# Fitting a nanobody to an ASCH domain-containing protein

Methionine, leucine and phenylalanine side chains lie close to charged groups at this site on an ASCH domain-containing protein from Pseudomonadota. A binder has to cover such a nonpolar surface without burying charges that have no partner. Here a nanobody (VHH) was varied by substitution, and each candidate was compared with the reference, the best design up to that point. All structures and binding effects were computed, not measured in a laboratory.

Target sequence: MPMDFSHVTSRAQAEALVKRGELVRIRFFPKRFGGRADRENIGYVPPGALMMIDFANDRVSGLIDLKAIDRLVVEPKYRGKSIVPVQIVYICSGEGEATIDMTLNIW

Starting nanobody: QLQLVESGGGLVQAGGSLRLSCTASGSNVPMGWFRQGPGKEREFVAYINRYEDTTYYADSVKGRFTISRDNAKNTLYLQMNSLKSEDTAVYYCAAVYQRGLPLTEVWGKGTRVTVSS

Backbone model:
């Protein structure tokens, strides 16, 4: 999808797009796992990304329920000075050394 | 083996209504509606979180379109009212599925909606 958010370089710009429905606020570390609405945990993504984010959250829930993992790290990746992530990486781990990773391509 | 089948498209006069359906075979996964108008890029239309019933709409369709789902039938619906010529597009159902990294979007073949004036 040829979305381009390279010019969104401040939270004020992102919030203006939220008011127009072009971006939505998300919590990087999900609310269902205790993620707070702190400045560092608030991100901005286009609405079309929500189904991927929900899938990732659902899969993490499933892995926790199976006791396969007990740790989650969510790492947004950025391009240039934009504050809209190009990728969001979910890194799940448990008692072993192996991780289970999911990568969401945003723009 | 996830497959998506859209239906319900057609020709309608401006101001009319259509209801689109999308049935997914296999897993119950997040699904959303997108569209591609003539000479335009594919764009987001609507999404519903299947557990929290939270809905999201593109500004261009708010108040006119209603998304819903039936989890037991693994079916997504889009009720389109007060249709405008600008709504003319191929409407796609999309879902997310994982067979590796990164996550994979699965797209239906689309259903054509034509709104005549």
């Amino acid at each position: 999808m040829p979305m381009d958010f390279s010019h969104v370089t401040s939270r004020a710009q992102a919030e203006a797009l939220v008011k127009r429905g072009e971006l939505v606020r998300i919590r990087f570390f999900p609310k269902r796992f205790g993620g707070r609405a702190d400045r560092e945990n608030i991100g901005y993504v286009p609405p079309g990304a929500l189904m991927m984010i929900d899938f990732a959250n659902d899969r993490v829930s499933g892995l926790i329920d199976l006791k396969a993992i007990d740790r989650l790290v969510v790492e947004p990746k950025y391009r240039g000075k934009s504050i809209v992530p190009v990728q969001i990486v979910y890194i799940c781990s448990g008692e072993g050394e192996a991780t289970i990773d999911m990568t969401l391509n945003i723009w | 083996q996830l497959q998506l089948v859209e239906s319900g498209g057609g020709l309608v006069q401006a101001g009319g209504s259509l209801r689109l359906s999308c049935t997914a075979s296999g897993s119950n996964v997040p699904m959303g509606w997108f569209r591609q108008g003539p000479g335009k890029e594919r764009e987001f239309v609507a999404y519903i979180n299947r557990y929290e019933d939270t809905t999201y709409y593109a500004d261009s369709v708010k108040g006119r379109f209603t998304i819903s789902r039936d989890n037991a039938k693994n079916t997504l619906y889009l009720q389109m009212n007060s249709l405008k010529s600008e709504d003319t597009a191929v409407y796609y159902c999309a879902a997310v599925y994982q067979r590796g990294l990164p996550l994979t979007e699965v797209w239906g073949k689309g259903t054509r909606v034509t709104v005549s004036s």

Numbering is sequential along each chain, and substitutions always refer to the binder.

## The helical face and the neighbouring strand

When R50T/E105D was introduced into the starting design, predicted binding declined sharply. Binder R50 had formed a salt bridge with target D58, and binder E105 had rested against target M51 and M52. The candidate could not be placed reliably. Either the lost charge or the shorter acidic side chain may have been responsible.

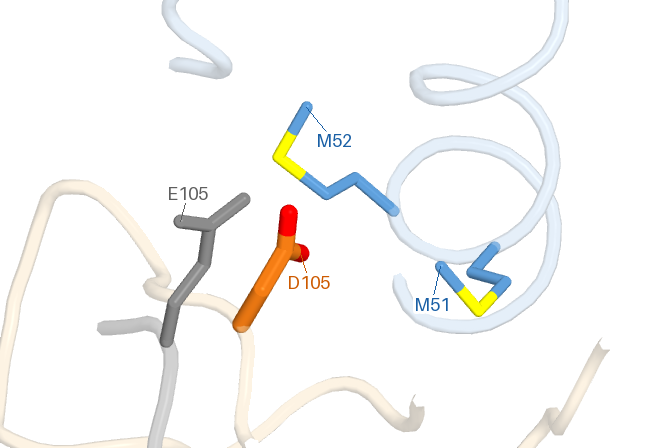
E105D beside target M51 and M52, with the old side chain gray, the new one orange and target residues blue. Only one of the repeated predictions is pictured each time, with dashes for its possible hydrogen bonds; only those that persist from model to model count as bonds in the text.

With Y47R, the modelled complex was much weaker. The tyrosine had lain against target L50, M51 and D54 and hydrogen-bonded to D54. No dependable arrangement emerged with arginine, which can pair with aspartate but probably could not replace the ring on the nonpolar residues.

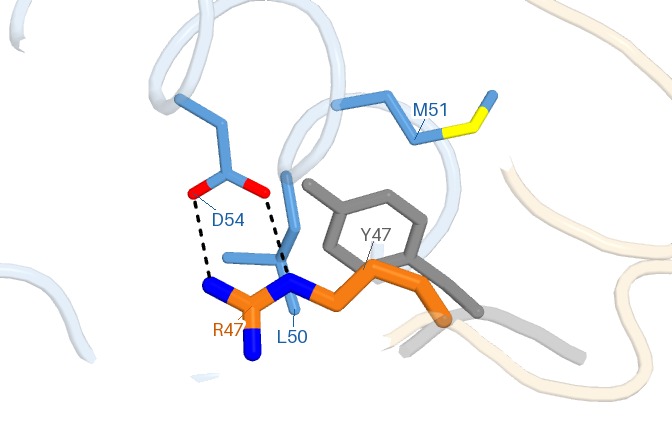
Y47R with target L50, M51 and D54.

Weaker binding was computed for L101H/L103M. Binder L101 had contacted target D101 and M102, whereas histidine only grazed target T103. Methionine kept L103's contacts with target F55 and L104 and added M52, but the backbone hydrogen bond to target T103 disappeared, as did the bond from binder N49 to target D54. A looser hold on the target's strand may explain the decline.

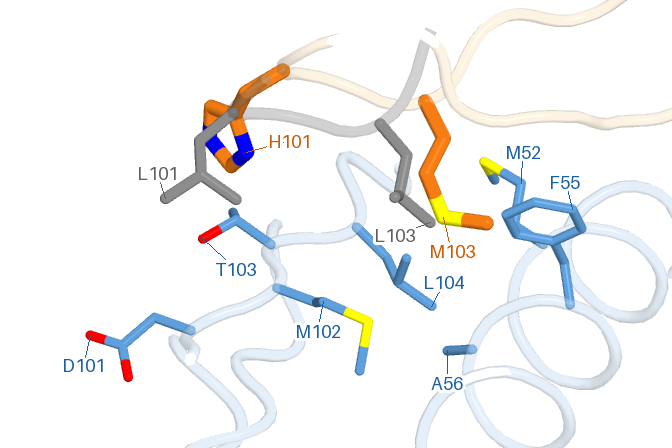
L101H/L103M with target M52, F55, A56 and D101 through L104.

G32Y in the binder greatly weakened predicted binding. The glycine had only brushed target M51, and the candidate had no well-defined placement. An aromatic ring probably took up room that the target's helix needed.

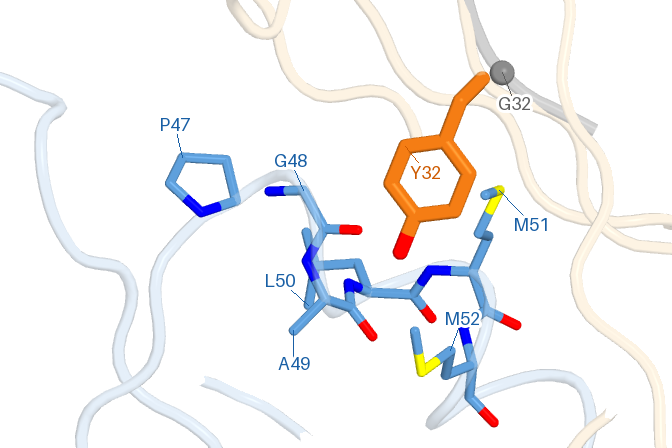
G32Y laid onto the earlier design's pose, with target P47 through M52.

Introducing A94K into the reference made predicted binding fall steeply. The alanine had sat against target M51. Lysine gave no credible complex, plausibly because a long, charged side chain did not fit this nonpolar spot.

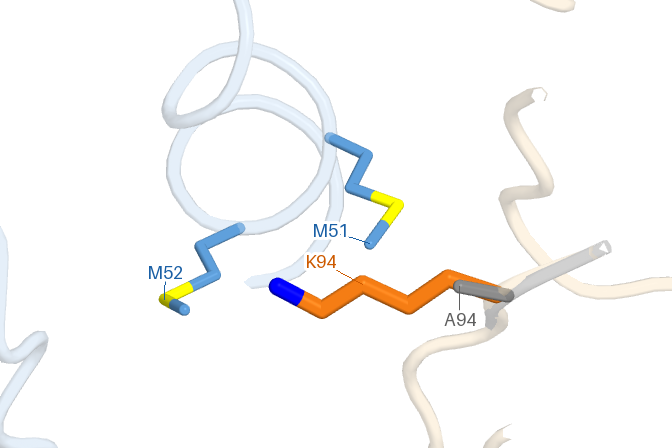
A94K laid onto the earlier design's pose, with target M51 and M52.

With Y47R/L101M, the complex was predicted to be far weaker. The pair replaced both the ring against target L50, M51 and D54 and the leucine against target D101 and M102, leaving the binding geometry uncertain. Since Y47R alone had fared similarly, little could be inferred about L101M.

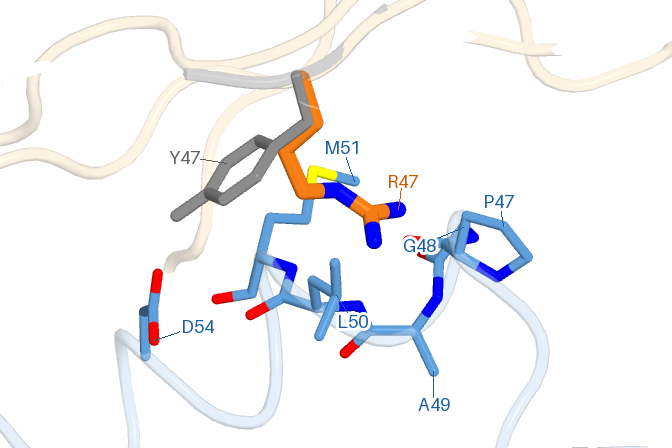
Y47R laid onto the earlier design's pose, with target P47 through M51 and D54.

The computation for V29M/L103M gave much weaker binding. Binder V29 had only skimmed target F55, while binder L103 had contacted target F55 and L104 and shared a backbone hydrogen bond with T103. Without a trustworthy structure, the loss could not be traced to either methionine.

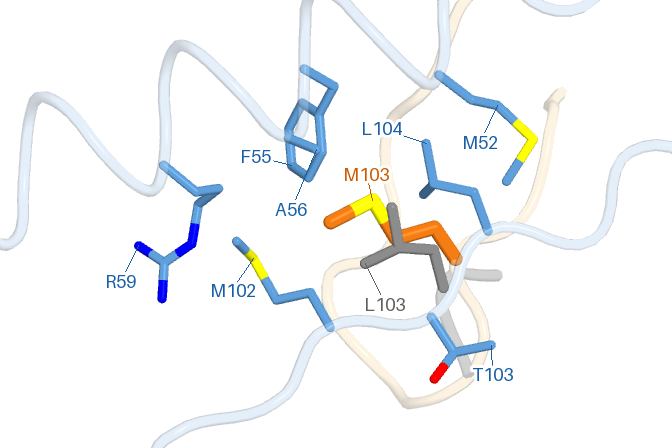
L103M with target M52, F55, A56, R59 and M102 through L104.

## Around target M51 and F55

V96A in the binder strengthened predicted binding and replaced the starting design as the reference. Alanine still met target M51, M52 and F55, as valine had. Binder V29 now settled against target F55, and binder E41 reached target M1. The smaller side chain may have let the surfaces sit closer together.

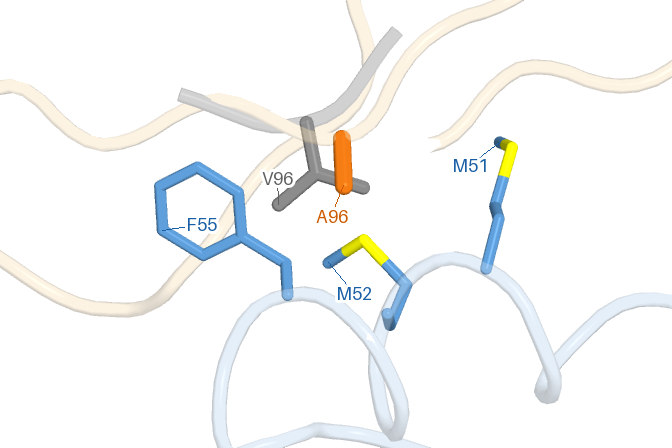
V96A with target M51, M52 and F55.

When P30K was introduced into this reference, predicted binding dropped sharply. The proline had nestled against target M51, D54 and F55, and lysine yielded no reliable placement. Despite the nearby acid, a flexible, charged chain was apparently a poor replacement for a compact, rigid ring.

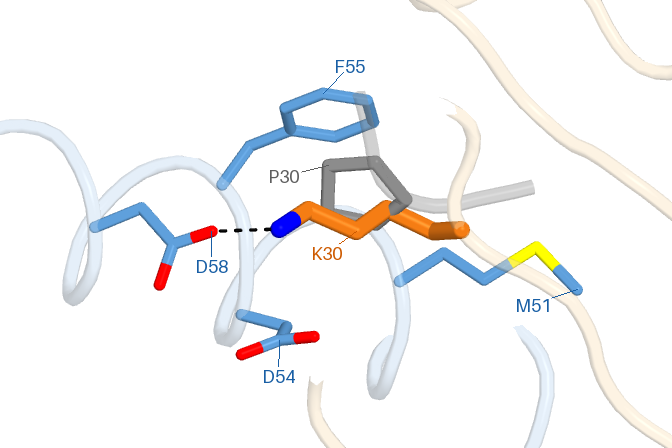
P30K with target M51, D54, F55 and D58.

With A94Y, the modelled complex was much weaker. Replacing the alanine against target M51 again left no convincing structure. Because neutral tyrosine had fared like lysine, size was the likeliest shared problem.

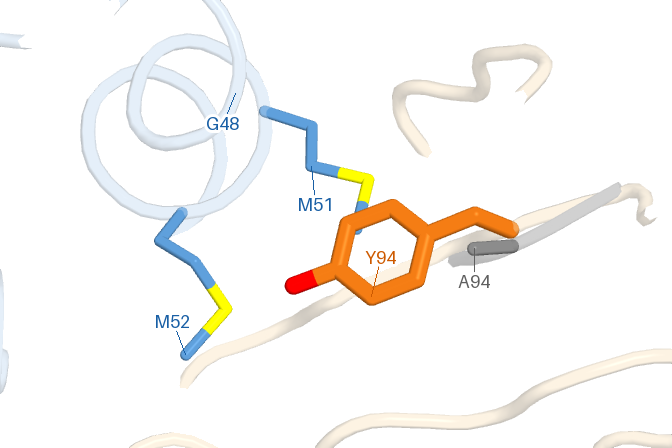
A94Y laid onto the earlier design's pose, with target G48, M51 and M52.

## The polar rim and the strand edge

Much tighter binding was computed for N49S/Y97S, and both substitutions were carried forward. Binder N49 had hydrogen-bonded to target D54, which serine only grazed in this model. Binder position 97 touched target F55 lightly before and after. Elsewhere, binder Y51 gained packing and a hydrogen bond with target R32. The smaller residues may have eased the overall fit, but their own contacts did not explain the gain, and neither was tested alone.

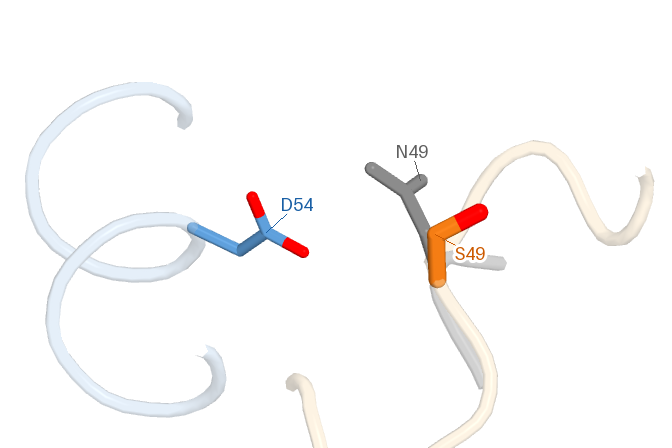
N49S with target D54.

L101S/P102L in the binder strengthened predicted binding and became the reference. Binder L101 had by then only brushed target D101, whereas serine made a backbone-to-backbone hydrogen bond with target T103. Binder L102 touched target T103 and N105 more lightly than proline had. Binder Q98 and L103 gained contacts with target M102 and T103, respectively, although binder Y51 lost its hydrogen bond to target R32. Together, the substitutions may have aligned the loop better with the strand.

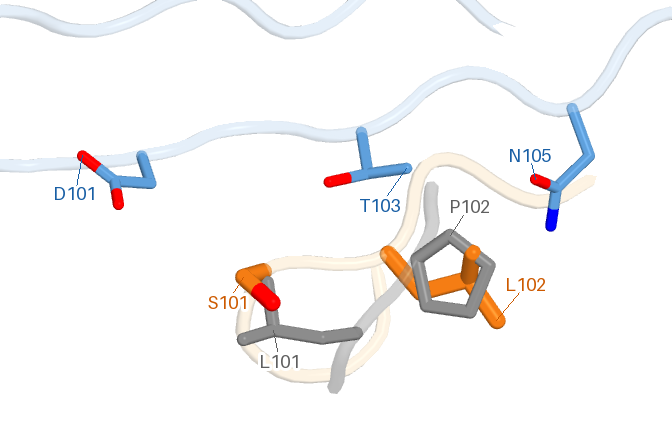
L101S/P102L with target D101, T103 and N105.

When Y56F/E105W was introduced, predicted binding held roughly steady, and the reference was kept. Phenylalanine retained tyrosine's contacts with target V24 and L50 and added P47. Tryptophan retained glutamate's contacts with target M51 and M52 and added L104. However, binder R50 lost its salt bridge to target D58, and binder S49 lost the hydrogen bond to target D54 that it made in the reference. Extra packing and polar losses may have cancelled out.

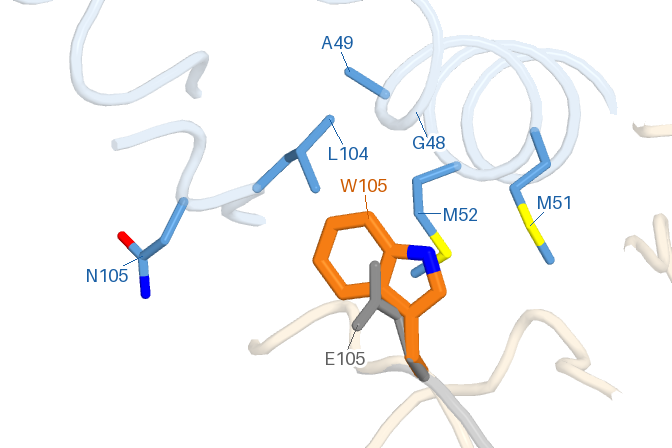
E105W with target G48, A49, M51, M52, L104 and N105.

## The helix–strand junction and the periphery

With L103D/T104W, the complex was predicted to be far weaker. Binder L103 had contacted target F55, M102, T103 and L104, with a backbone hydrogen bond to T103, but aspartate scarcely reached F55. Tryptophan lay against target F55, whereas threonine had grazed M52, and the nanobody adopted a different orientation. A charge in this nonpolar junction, the added bulk, or both could have displaced it.

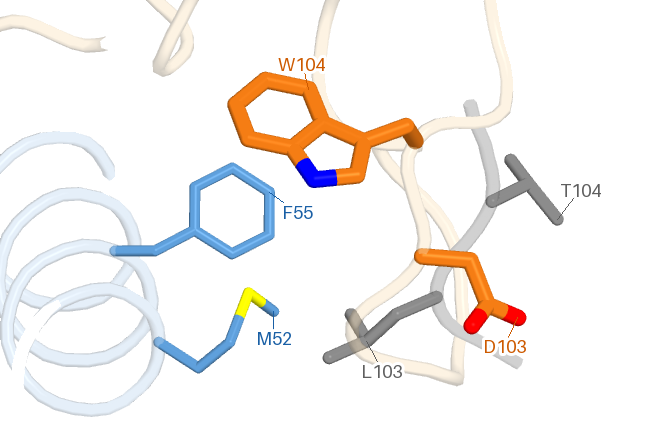
L103D/T104W with target M52 and F55, the old binder laid onto the new pose.

Essentially unaltered binding was computed for Y51M/Y56T, which was not kept. Binder Y51 had leaned on target R32 and D58, while methionine found no lasting partner. Threonine kept Y56's contact with target L50 but lost V24, and the bond from binder S49 to target D54 also disappeared. Both rings therefore seemed dispensable in this design.

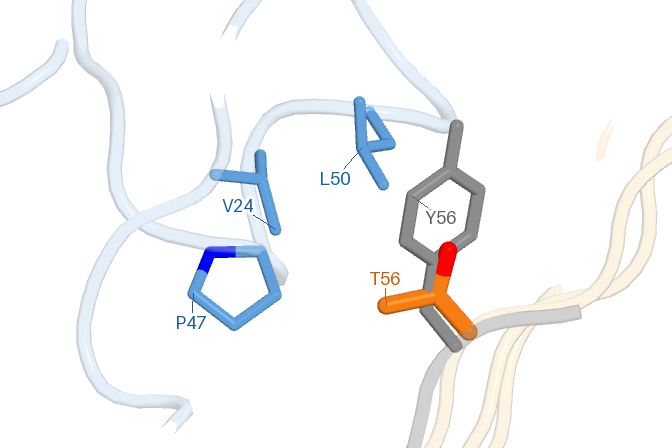
Y56T with target V24, P47 and L50.

S97M/L103E in the binder weakened predicted binding. Methionine, like serine, made only glancing contact with target F55. Glutamate still met target F55 and M102 but lost leucine's contacts with T103 and L104, including the backbone hydrogen bond. Binder V29 and F34 also came away from target F55 and M51, respectively. The carboxylate probably suited the junction poorly, though its effect was not isolated.

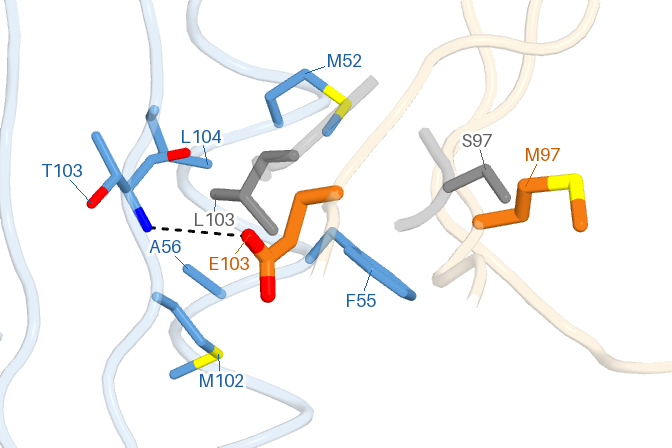
S97M/L103E with target M52, F55, A56 and M102 through L104.

When S49Y/L103H was introduced into the reference, predicted binding declined steeply. Tyrosine pressed against target D54 in place of serine's hydrogen bond. Histidine lost leucine's hold on target F55 and the strand, and only brushed M52. The nanobody shifted: its R50 gained hydrogen bonds to target D54, while its V29 and F34 lost their packing. Both bulk at binder position 49 and polarity at 103 may have contributed.

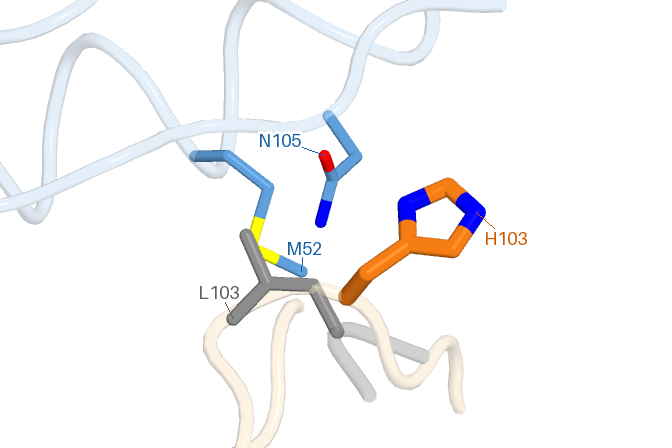
L103H with target M52 and N105, the old binder laid onto the new pose.

## The whole interface

The best design combined N49S/V96A/Y97S/L101S/P102L and was predicted to bind far more tightly than the starting nanobody, with a confidently modelled interface.

Final nanobody: QLQLVESGGGLVQAGGSLRLSCTASGSNVPMGWFRQGPGKEREFVAYISRYEDTTYYADSVKGRFTISRDNAKNTLYLQMNSLKSEDTAVYYCAAASQRGSLLTEVWGKGTRVTVSS

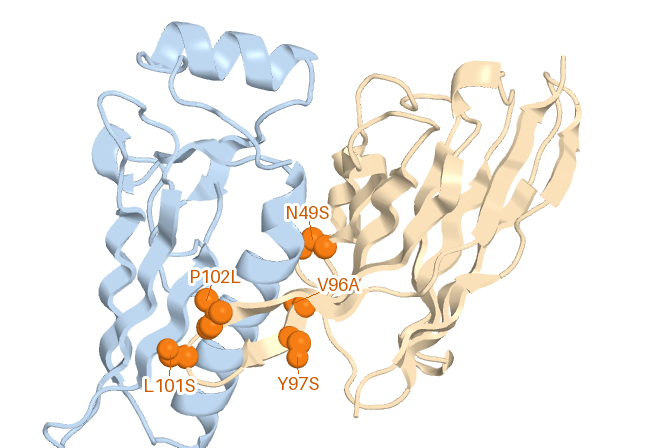
The final complex, with the target pale blue, the binder pale orange and side chains that differ from the start as orange spheres.

The predictions favored close, largely nonpolar cover over target M51, M52 and F55, provided by small binder residues: P30, G32, A94 and A96. Beside them, aromatic Y47 on the binder covered target L50 and M51 and, with binder S49, hydrogen-bonded to target D54. Binder R50 paired with target D58, although one candidate lost that bridge at no net cost. Along the strand, the favored loop made backbone hydrogen bonds from its S101 and L103 to target T103, with the leucine side chain bridging helix and strand.

The predictions argued against bulky residues at binder positions 32 and 94, lysine at 30 and arginine at 47. Every candidate that replaced binder L103 also fared worse, though each carried a second substitution. Binder positions 51 and 56 were more tolerant. Overall, predicted gains came mostly with smaller side chains and backbone pairing at the strand.